A leucine on the face of a helix, with a glutamate one turn away on either side, marks the site considered here on threonine dehydratase from Bacillus solimangrovi. The binder is an antibody Fv, with residues numbered sequentially along VH and VL. All structures and binding outcomes are in silico predictions from a model's assessment of the interface, and none is measured.

Target sequence: MEYSLNCKNSALPCQVIVDEDNGRFMLRNADTSGEYFNSLEQMVLWIQENWHNEDFHDPAEFQQMCKALKGAVHL

Starting Fv: VH: QVQLVQSGAELKKPGSSVKVSCKASGYDIALYFNNWVKQAPGQGLEWIGRIFGLYDSIHYNQDFKDKATLTVDKSTNTAYMELSSLRSEDTAVYYCARSEQGVLADWGQGTLVTVSS VL: DIQMTQSPSTLSASVGDRVTITCKASENIKSRLSWYQQKPGKAPKLLIYGASTLQTGVPSRFSGSGSGTDFTLTISSLQPDDFATYYCGQDKNRPYTFGQGTKVEVK

This is the structural model for those sequences.
């Protein structure tokens, strides 16, 4: 699954890529810096710590993504 | 229906310890930060720390790092805070609260801890 | 640590009054501010997050404004249910910190 979110103060979107079949969990910030994770759970934690509603033009879209990611976690 | 239910009031002697529980329902505690907040009698709110239930991502207010220990039991969907070496200034209501991105949206009912001789 | 200073400490008001409470941060916290309501013997209740976003289920007479260091909670027409203590809290930096509270009481 992929998400692209329009960030405030940047022309470039934030991106989230979840490829469970290949164990690839990565995101890119609006400044093009990237983060890689060993699991979806680690990605969820990182987003909780580093991304905020105020960073996005559409906070509801951001929250919908967060909910979808948490729903995909296998416990 | 997100709900946090805390353990009952405690009366403790100085030098002892107490473990306060916070049982979550309506969500998986492993996927959120659980926070603890102190409110001394007649006082405001003081953040103690938070724990992400699935990992050892624990952050303490420096003022509490030698006082409080935060844990989570995922099998019972319950967060815990242990307060050690209790003193009279530890007398307070202690709240657990669930956060997303630092916003404390859901709170337990509070647990009164009274420390007296 | 970021200090949060609320004013006034106590506010006497009547039903129907417009109530304004201010919160000042010791440094720029962008919009990382929430407002909480607390009644005696009860847990705090989130009213507003992100300085101005109303929490689901909170009456529209509550509104928040501000960014940077200066923030305001407004109750457009005070209701009997609104007599309580209000706290601002920041989540820009850990430790999270709160204002010392504003008690809104019956005039």
């Amino acid at each position: 699954m992929e998400y692209s979110l329009n960030c405030k103060n940047s022309a470039l979107p934030c991106q989230v890529i979840v490829d469970e079949d290949n164990g690839r969990f990565m995101l890119r910030n609006a400044d093009t810096s990237g983060e890689y994770f060993n699991s979806l759970e680690q990605m969820v934690l990182w987003i909780q710590e580093n991304w905020h509603n105020e960073d996005f033009h559409d906070p509801a879209e951001f929250q919908q993504m967060c909910k979808a990611l948490k729903g995909a976690v296998h416990l | 229906q997100v709900q946090l239910v805390q353990s009952g009031a405690e009366l403790k002697k100085p030098g002892s310890s107490v473990k306060v529980s916070c049982k979550a329902s309506g969500y998986d505690i492993a996927l959120y930060f659980n926070n603890w907040v102190k409110q001394a009698p007649g006082q405001g709110l003081e953040w103690i720390g938070r724990i992400f239930g699935l990992y050892d991502s624990i952050h303490y207010n420096q003022d509490f790092k030698d006082k409080a220990t935060l844990t989570v039991d995922k099998s019972t969907n319950t967060a815990y805070m242990e307060l050690s070496s209790l003193r009279s200034e530890d007398t307070a209501v202690y709240y657990c609260a669930r956060s997303e991105q630092g916003v404390l949206a859901d709170w337990g009912q509070g647990t009164l801890v009274t420390v007296s001789s | 640590d970021i200090q949060m200073t609320q004013s006034p400490s106590t506010l006497s008001a009547s039903v129907g009054d417009r109530v304004t409470i201010t919160c000042k941060a010791s440094e720029n916290i962008k919009s990382r501010l929430s407002w909480y309501q607390q009644k005696p013997g009860k847990a705090p209740k989130l009213l507003i997050y992100g300085a101005s976003t109303l929490q689901t289920g909170v009456p529209s007479r509550f509104s928040g404004s501000g960014s940077g260091t200066d923030f305001t909670l407004t109750i457009s027409s005070l209701q009997p249910d609104d007599f309580a203590t209000y706290y601002c809290g920041q989540d820009k930096n850990r430790p999270y910190t709160f204002g010392q509270g504003t008690k809104v009481e019956v005039k």

In the starting model, that leucine, target Leu45, lies against VH Phe33, Phe52, Tyr55 and Ser57. CDR-H1 and CDR-H3 reach target Lys70 on another helix, while VL lies beside target His52, Asn53 and Glu54. Each round is compared with the parent sequence, meaning the best design up to that point.

The first round is VH L54Y + VL R32L. VH Leu54, in CDR-H2, rests against target Glu41 and Leu75, while VL Arg32, in CDR-L1, hydrogen-bonds to target His52 and also contacts Glu54. Predicted binding is much weaker, and the variant cannot be placed reliably on the target. Leucine cannot make the side-chain hydrogen bonds of arginine, and tyrosine may be too large for its position, but the two effects cannot be separated.

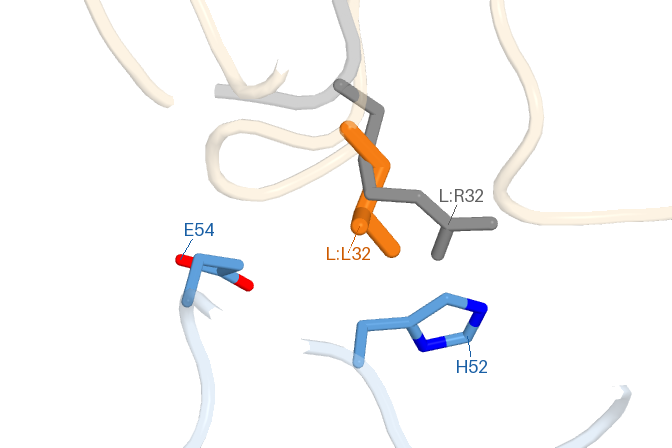
VL R32L beside target His52 and Glu54, with the old side chain in gray, the new one in orange and target residues in blue. Only one of the repeated predictions is pictured each time, with dashes for its possible hydrogen bonds; the text follows the consensus of the predictions, so the two can differ.

VH L31I + F52W alters Leu31 of CDR-H1, which lies against target Lys70 and Val73, and Phe52 of CDR-H2, which covers target Leu45. The variant comes out far behind in the prediction, without a dependable bound structure. Both replacements remain hydrophobic, so shape is the more plausible cause, whether the earlier branch of isoleucine or the larger ring system of tryptophan.

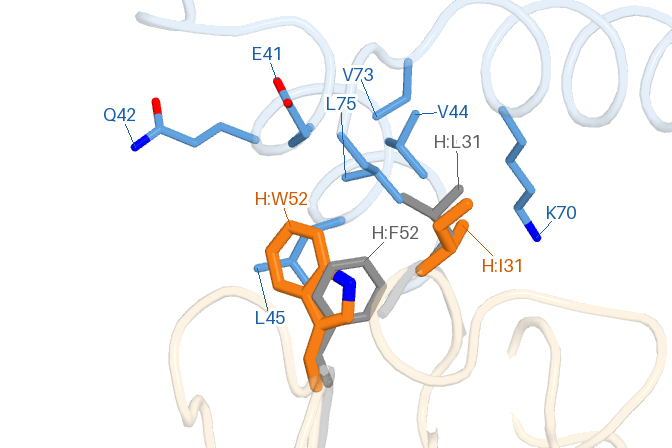
VH L31I + F52W superposed on the parent pose, with target Leu45, Lys70 and Val73.

VH L31F + VL R32L revisits the leucine next to target Lys70 and Val73 and the arginine next to target His52 and Glu54. By the model, this Fv is far less likely to bind, and its placement is uncertain. Sharing R32L with the first round makes the lost arginine a suspect, although phenylalanine could also crowd the target helix.

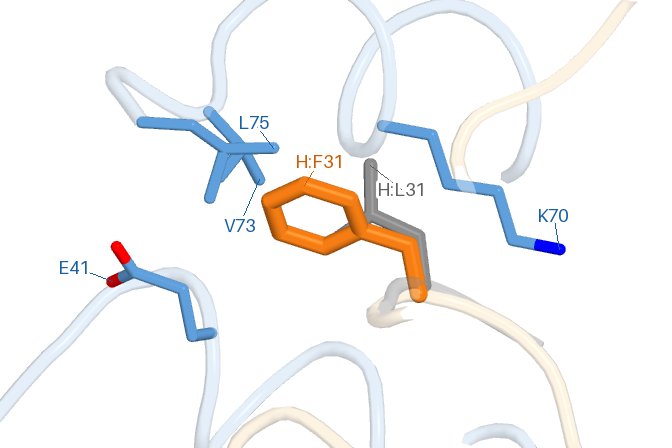
VH L31F superposed on the parent pose, with target Glu41, Lys70, Val73 and Leu75.

In VH N34T + Y55E, the original Asn34 of CDR-H1 has no persistent target contact, whereas Tyr55 of CDR-H2 hydrogen-bonds to target Ser39 and lies along Glu41, Gln42 and Leu45. Predicted binding is stronger, and both replacements enter the parent sequence. VH Glu55 keeps only the contacts with target Glu41 and Leu45, VH Thr34 stays off the target, and VH Asp28 and Leu31 now reach target His74. The contacts do not readily explain the gain, especially as one glutamate now sits beside another.

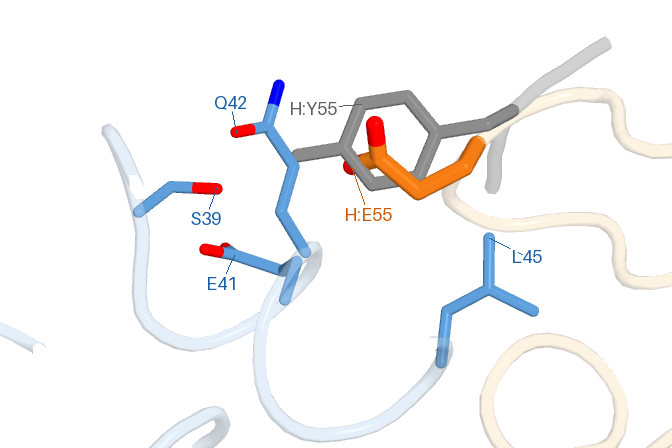
VH Y55E with target Ser39, Glu41, Gln42 and Leu45.

The next round, VH E100T, replaces the CDR-H3 glutamate that forms a salt bridge with target Lys70. It falls far behind the parent sequence in the prediction and yields no trustworthy pose. Threonine is short and neutral, so it probably lacks both the reach and the charge to pair with the lysine.

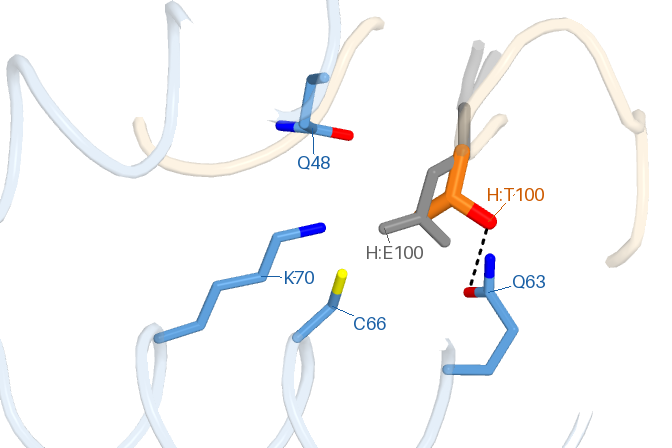
VH E100T with target Gln48, Gln63, Cys66 and Lys70.

VH Q101N + L104I also lies in CDR-H3. Gln101 contacts target His52 and Phe62 and hydrogen-bonds to Gln63, while VH Leu104 makes no lasting contact. The variant is more likely to bind, by the model, and becomes the parent sequence. VH Asn101 keeps the contacts with target His52 and Phe62 and hydrogen-bonds to the backbone of Ile47 and Trp51. It also lies against target Gln48, to which its own backbone forms a hydrogen bond. The Gln63 bond and the CDR-H1 contacts with target His74 lapse.

Asparagine carries the same amide as glutamine on a chain one methylene shorter, which seems to place it well for the target's main chain. VH Ile104 remains away from the target, but an indirect contribution cannot be excluded.

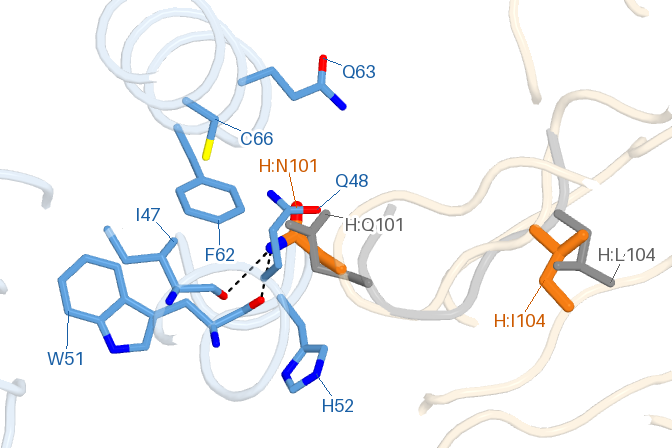
VH Q101N + L104I with target Ile47, Gln48, Trp51, His52, Phe62 and Gln63.

VH L31E puts an acid where leucine meets target Lys70 and Val73. Predicted binding is much weaker, with no well-defined complex. A nearby lysine might seem to invite a carboxylate, but Lys70 already pairs with VH Glu100. The leucine probably covers the valine and the hydrocarbon part of the lysine, a surface poorly suited to a charge.

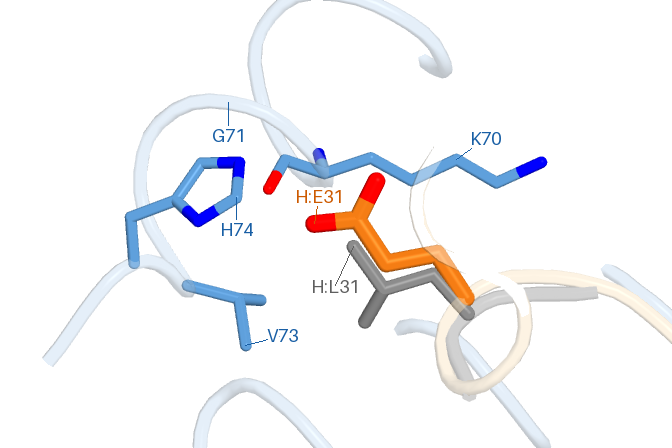
VH L31E superposed on the parent pose, with target Lys70, Gly71, Val73 and His74.

VH S99L + N101K changes a CDR-H3 serine that only grazes target Gln48, together with the asparagine bonded to target Ile47, Gln48 and Trp51. The model finds this variant far less likely to bind and cannot position it with confidence. Lysine is longer than asparagine and cannot both donate and accept side-chain hydrogen bonds, which may undo the backbone pairing. The added bulk of leucine could also disturb the loop.

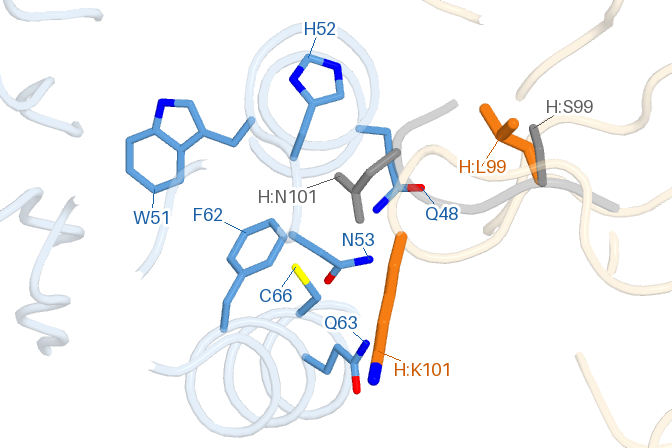
VH S99L + N101K superposed on the parent pose, with target Gln48, Trp51, His52 and Phe62.

VL R32L + Y49W replaces the arginine bonded to target His52 and a framework tyrosine in marginal contact with target Asn53 and Gln63. The pair comes out far behind in the prediction, leaving no reliable contacts to read. Every variant carrying R32L has now fared badly, each with a different partner. This suggests a need for the long polar side chain, although the replacement has not been tested alone.

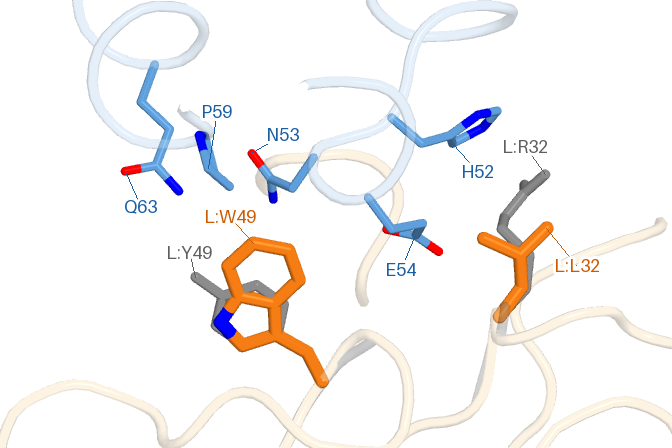
VL R32L + Y49W superposed on the parent pose, with target His52, Asn53, Glu54 and Gln63.

In VH R50N + E100Y, Arg50 of CDR-H2 only brushes target Glu49, while VH Glu100 holds the salt bridge to target Lys70. Predicted binding is far weaker, and the pose is unresolved. Tyrosine has the reach that threonine lacks but is likewise uncharged, so loss of the salt bridge fits both results. Removing a positive charge near Glu49 may add to the cost.

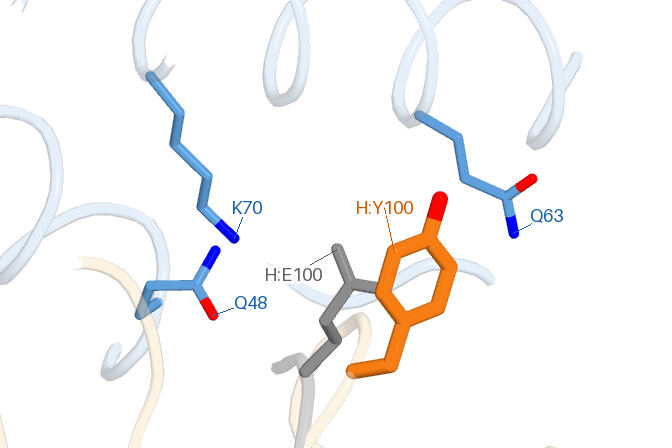
VH E100Y superposed on the parent pose, with target Gln48, Gln63 and Lys70.

VH F52R + VL G50N exchanges the phenylalanine over target Leu45 and a CDR-L2 glycine at the fringe of target Glu54. By the model, the variant is much less likely to bind, and no convincing complex forms. A charged guanidinium group is probably a poor cover for leucine, though adding a side chain at the glycine may carry its own penalty.

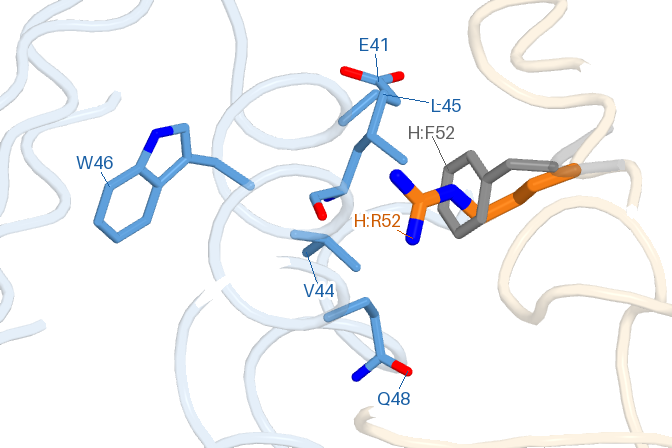
VH F52R superposed on the parent pose, with target Glu41, Val44, Leu45 and Gln48.

VH F52L + L54R changes the same phenylalanine and the nearby leucine, which at this stage contacts target Glu41. The variant comes out far behind in the prediction, without a settled pose. Any attraction between arginine and Glu41 appears insufficient to offset a smaller side chain over target Leu45, the loss of a nonpolar one at VH position 54, or both.

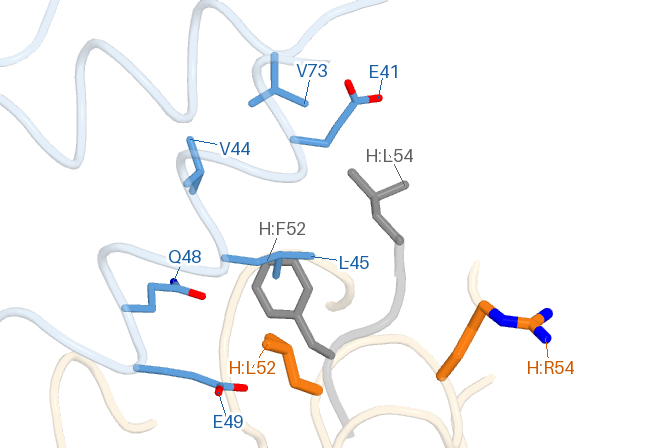
VH F52L + L54R with target Glu41, Val44, Leu45 and Val73.

VH L31D + H59Y involves the leucine against target Lys70 and Val73 and a CDR-H2 histidine that lightly touches target Glu49. Predicted binding is much weaker, and the new contacts cannot be assigned. The result agrees with L31E in suggesting that an acid does not suit this patch, although the tyrosine may share responsibility.

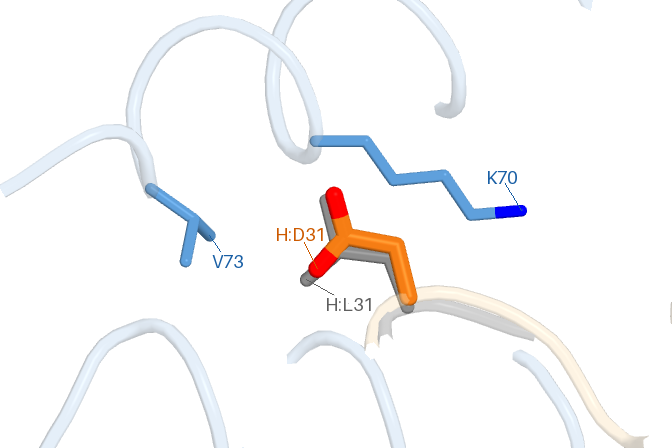
VH L31D superposed on the parent pose, with target Lys70 and Val73.

VH D28T replaces a CDR-H1 aspartate that has no stable target contact in the current parent sequence. It comes out ahead in the prediction and is carried forward. VH Thr28 now lies against target Leu75, as does VH Leu54, and VH Glu55 regains contact with target Glu41. Trading a charge for a small neutral side chain with a methyl group plausibly lets this edge of the Fv approach the target's terminal leucine.

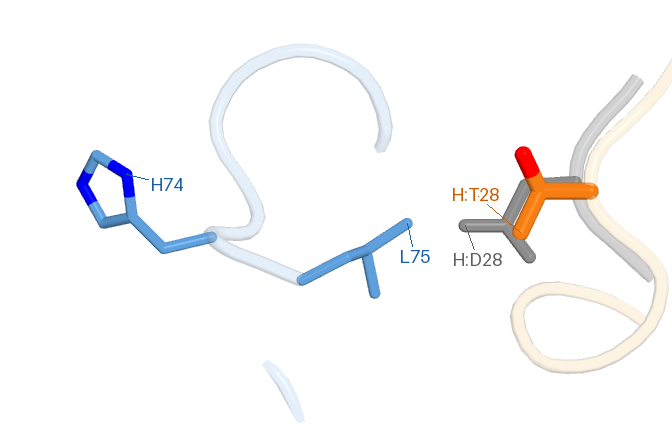
VH D28T with target His74 and Leu75.

VH S99R + E100W changes two CDR-H3 neighbours, the serine that skims target Gln48 and the glutamate paired with target Lys70. Predicted binding is far weaker, and no credible pose emerges. As with threonine and tyrosine, the missing carboxylate is a likely cause, though the arginine could also crowd the loop or repel the lysine.

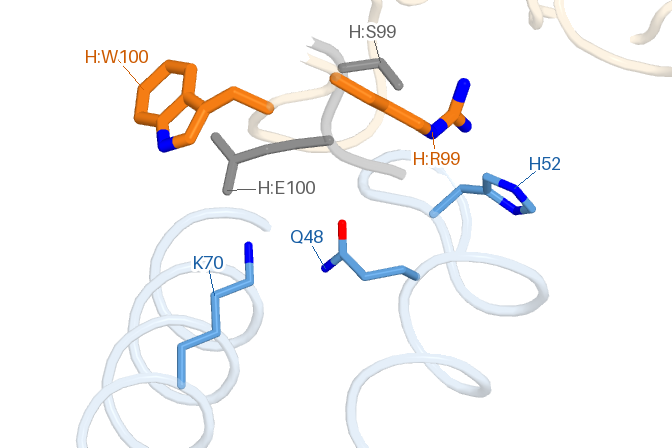
VH S99R + E100W superposed on the parent pose, with target Gln48, His52 and Lys70.

In VH S57V + VL P95T, the CDR-H2 serine touches target Leu45, and the CDR-L3 proline has no consistent contact. The model judges the variant more likely to bind, and both replacements join the parent sequence. VH Val57 stays on Leu45, VH Leu54 reaches target Val73, VH Asn101 hydrogen-bonds to target Gln63, and VL Arg94 forms a salt bridge with target Glu49. The contacts of VH Thr28 and Leu54 with target Leu75 disappear, as does the packing of Asn101 against target Gln48. Valine may give Leu45 a better nonpolar partner, while removing the proline may free the adjacent arginine, and either could account for the gain.

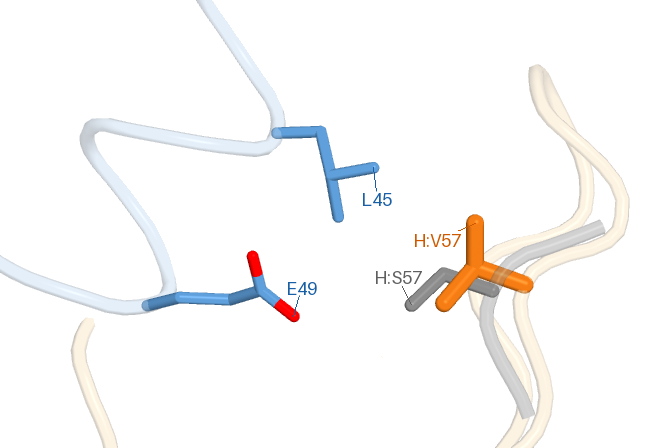
VH S57V with target Leu45 and Glu49.

VH E55Y restores the starting tyrosine where glutamate lies against target Glu41 and Leu45. Predicted binding is weaker, so the glutamate stays. VH Tyr55 again hydrogen-bonds to target Ser39 and contacts Glu41 and Gln42, but misses Leu45. VH Leu54 also leaves target Val73, and VH His59 loses a hydrogen bond to target Glu49. The larger ring may displace CDR-H2, which suggests that Y55E contributes to the earlier gain.

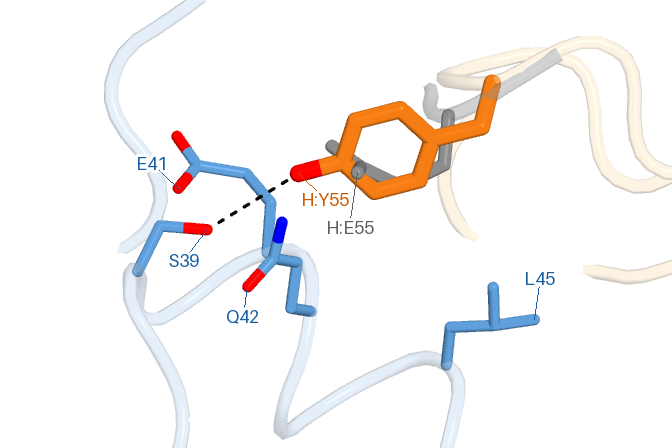
VH E55Y with target Ser39, Glu41, Gln42 and Leu45.

The best design carries VH D28T + N34T + Y55E + S57V + Q101N + L104I and VL P95T. It comes out far ahead of the starting Fv in the prediction, with a confidently modelled interface.

Final Fv: VH: QVQLVQSGAELKKPGSSVKVSCKASGYTIALYFTNWVKQAPGQGLEWIGRIFGLEDVIHYNQDFKDKATLTVDKSTNTAYMELSSLRSEDTAVYYCARSENGVIADWGQGTLVTVSS VL: DIQMTQSPSTLSASVGDRVTITCKASENIKSRLSWYQQKPGKAPKLLIYGASTLQTGVPSRFSGSGSGTDFTLTISSLQPDDFATYYCGQDKNRTYTFGQGTKVEVK

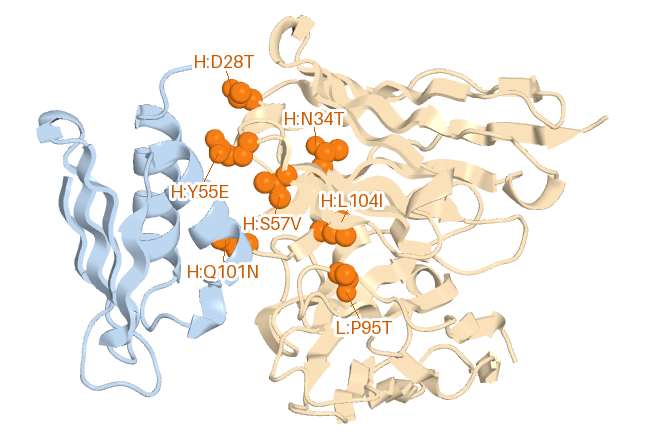
The final complex, with the target in pale blue, the Fv in pale orange and side chains that differ from the start as orange spheres.

The predictions favor nonpolar cover for target Leu45, supplied by VH Phe33, Phe52 and Val57, and leucines at VH positions 31 and 54 against target Val73. In CDR-H3 they favor a glutamate at position 100 to pair with target Lys70 and a short amide at 101 for the backbone of target Ile47 and Trp51. VL Arg32 and Arg94 complement target Glu54 and Glu49, respectively. At the rim, threonine is preferred to aspartate at VH 28, and glutamate to tyrosine at VH 55. The clearest things to avoid are an acid at VH 31 and loss of the acid at VH 100. Replacing VH Phe52, VH Leu54 or VL Arg32, or enlarging VH Ser99, also appears unfavorable, though that evidence comes only from paired replacements.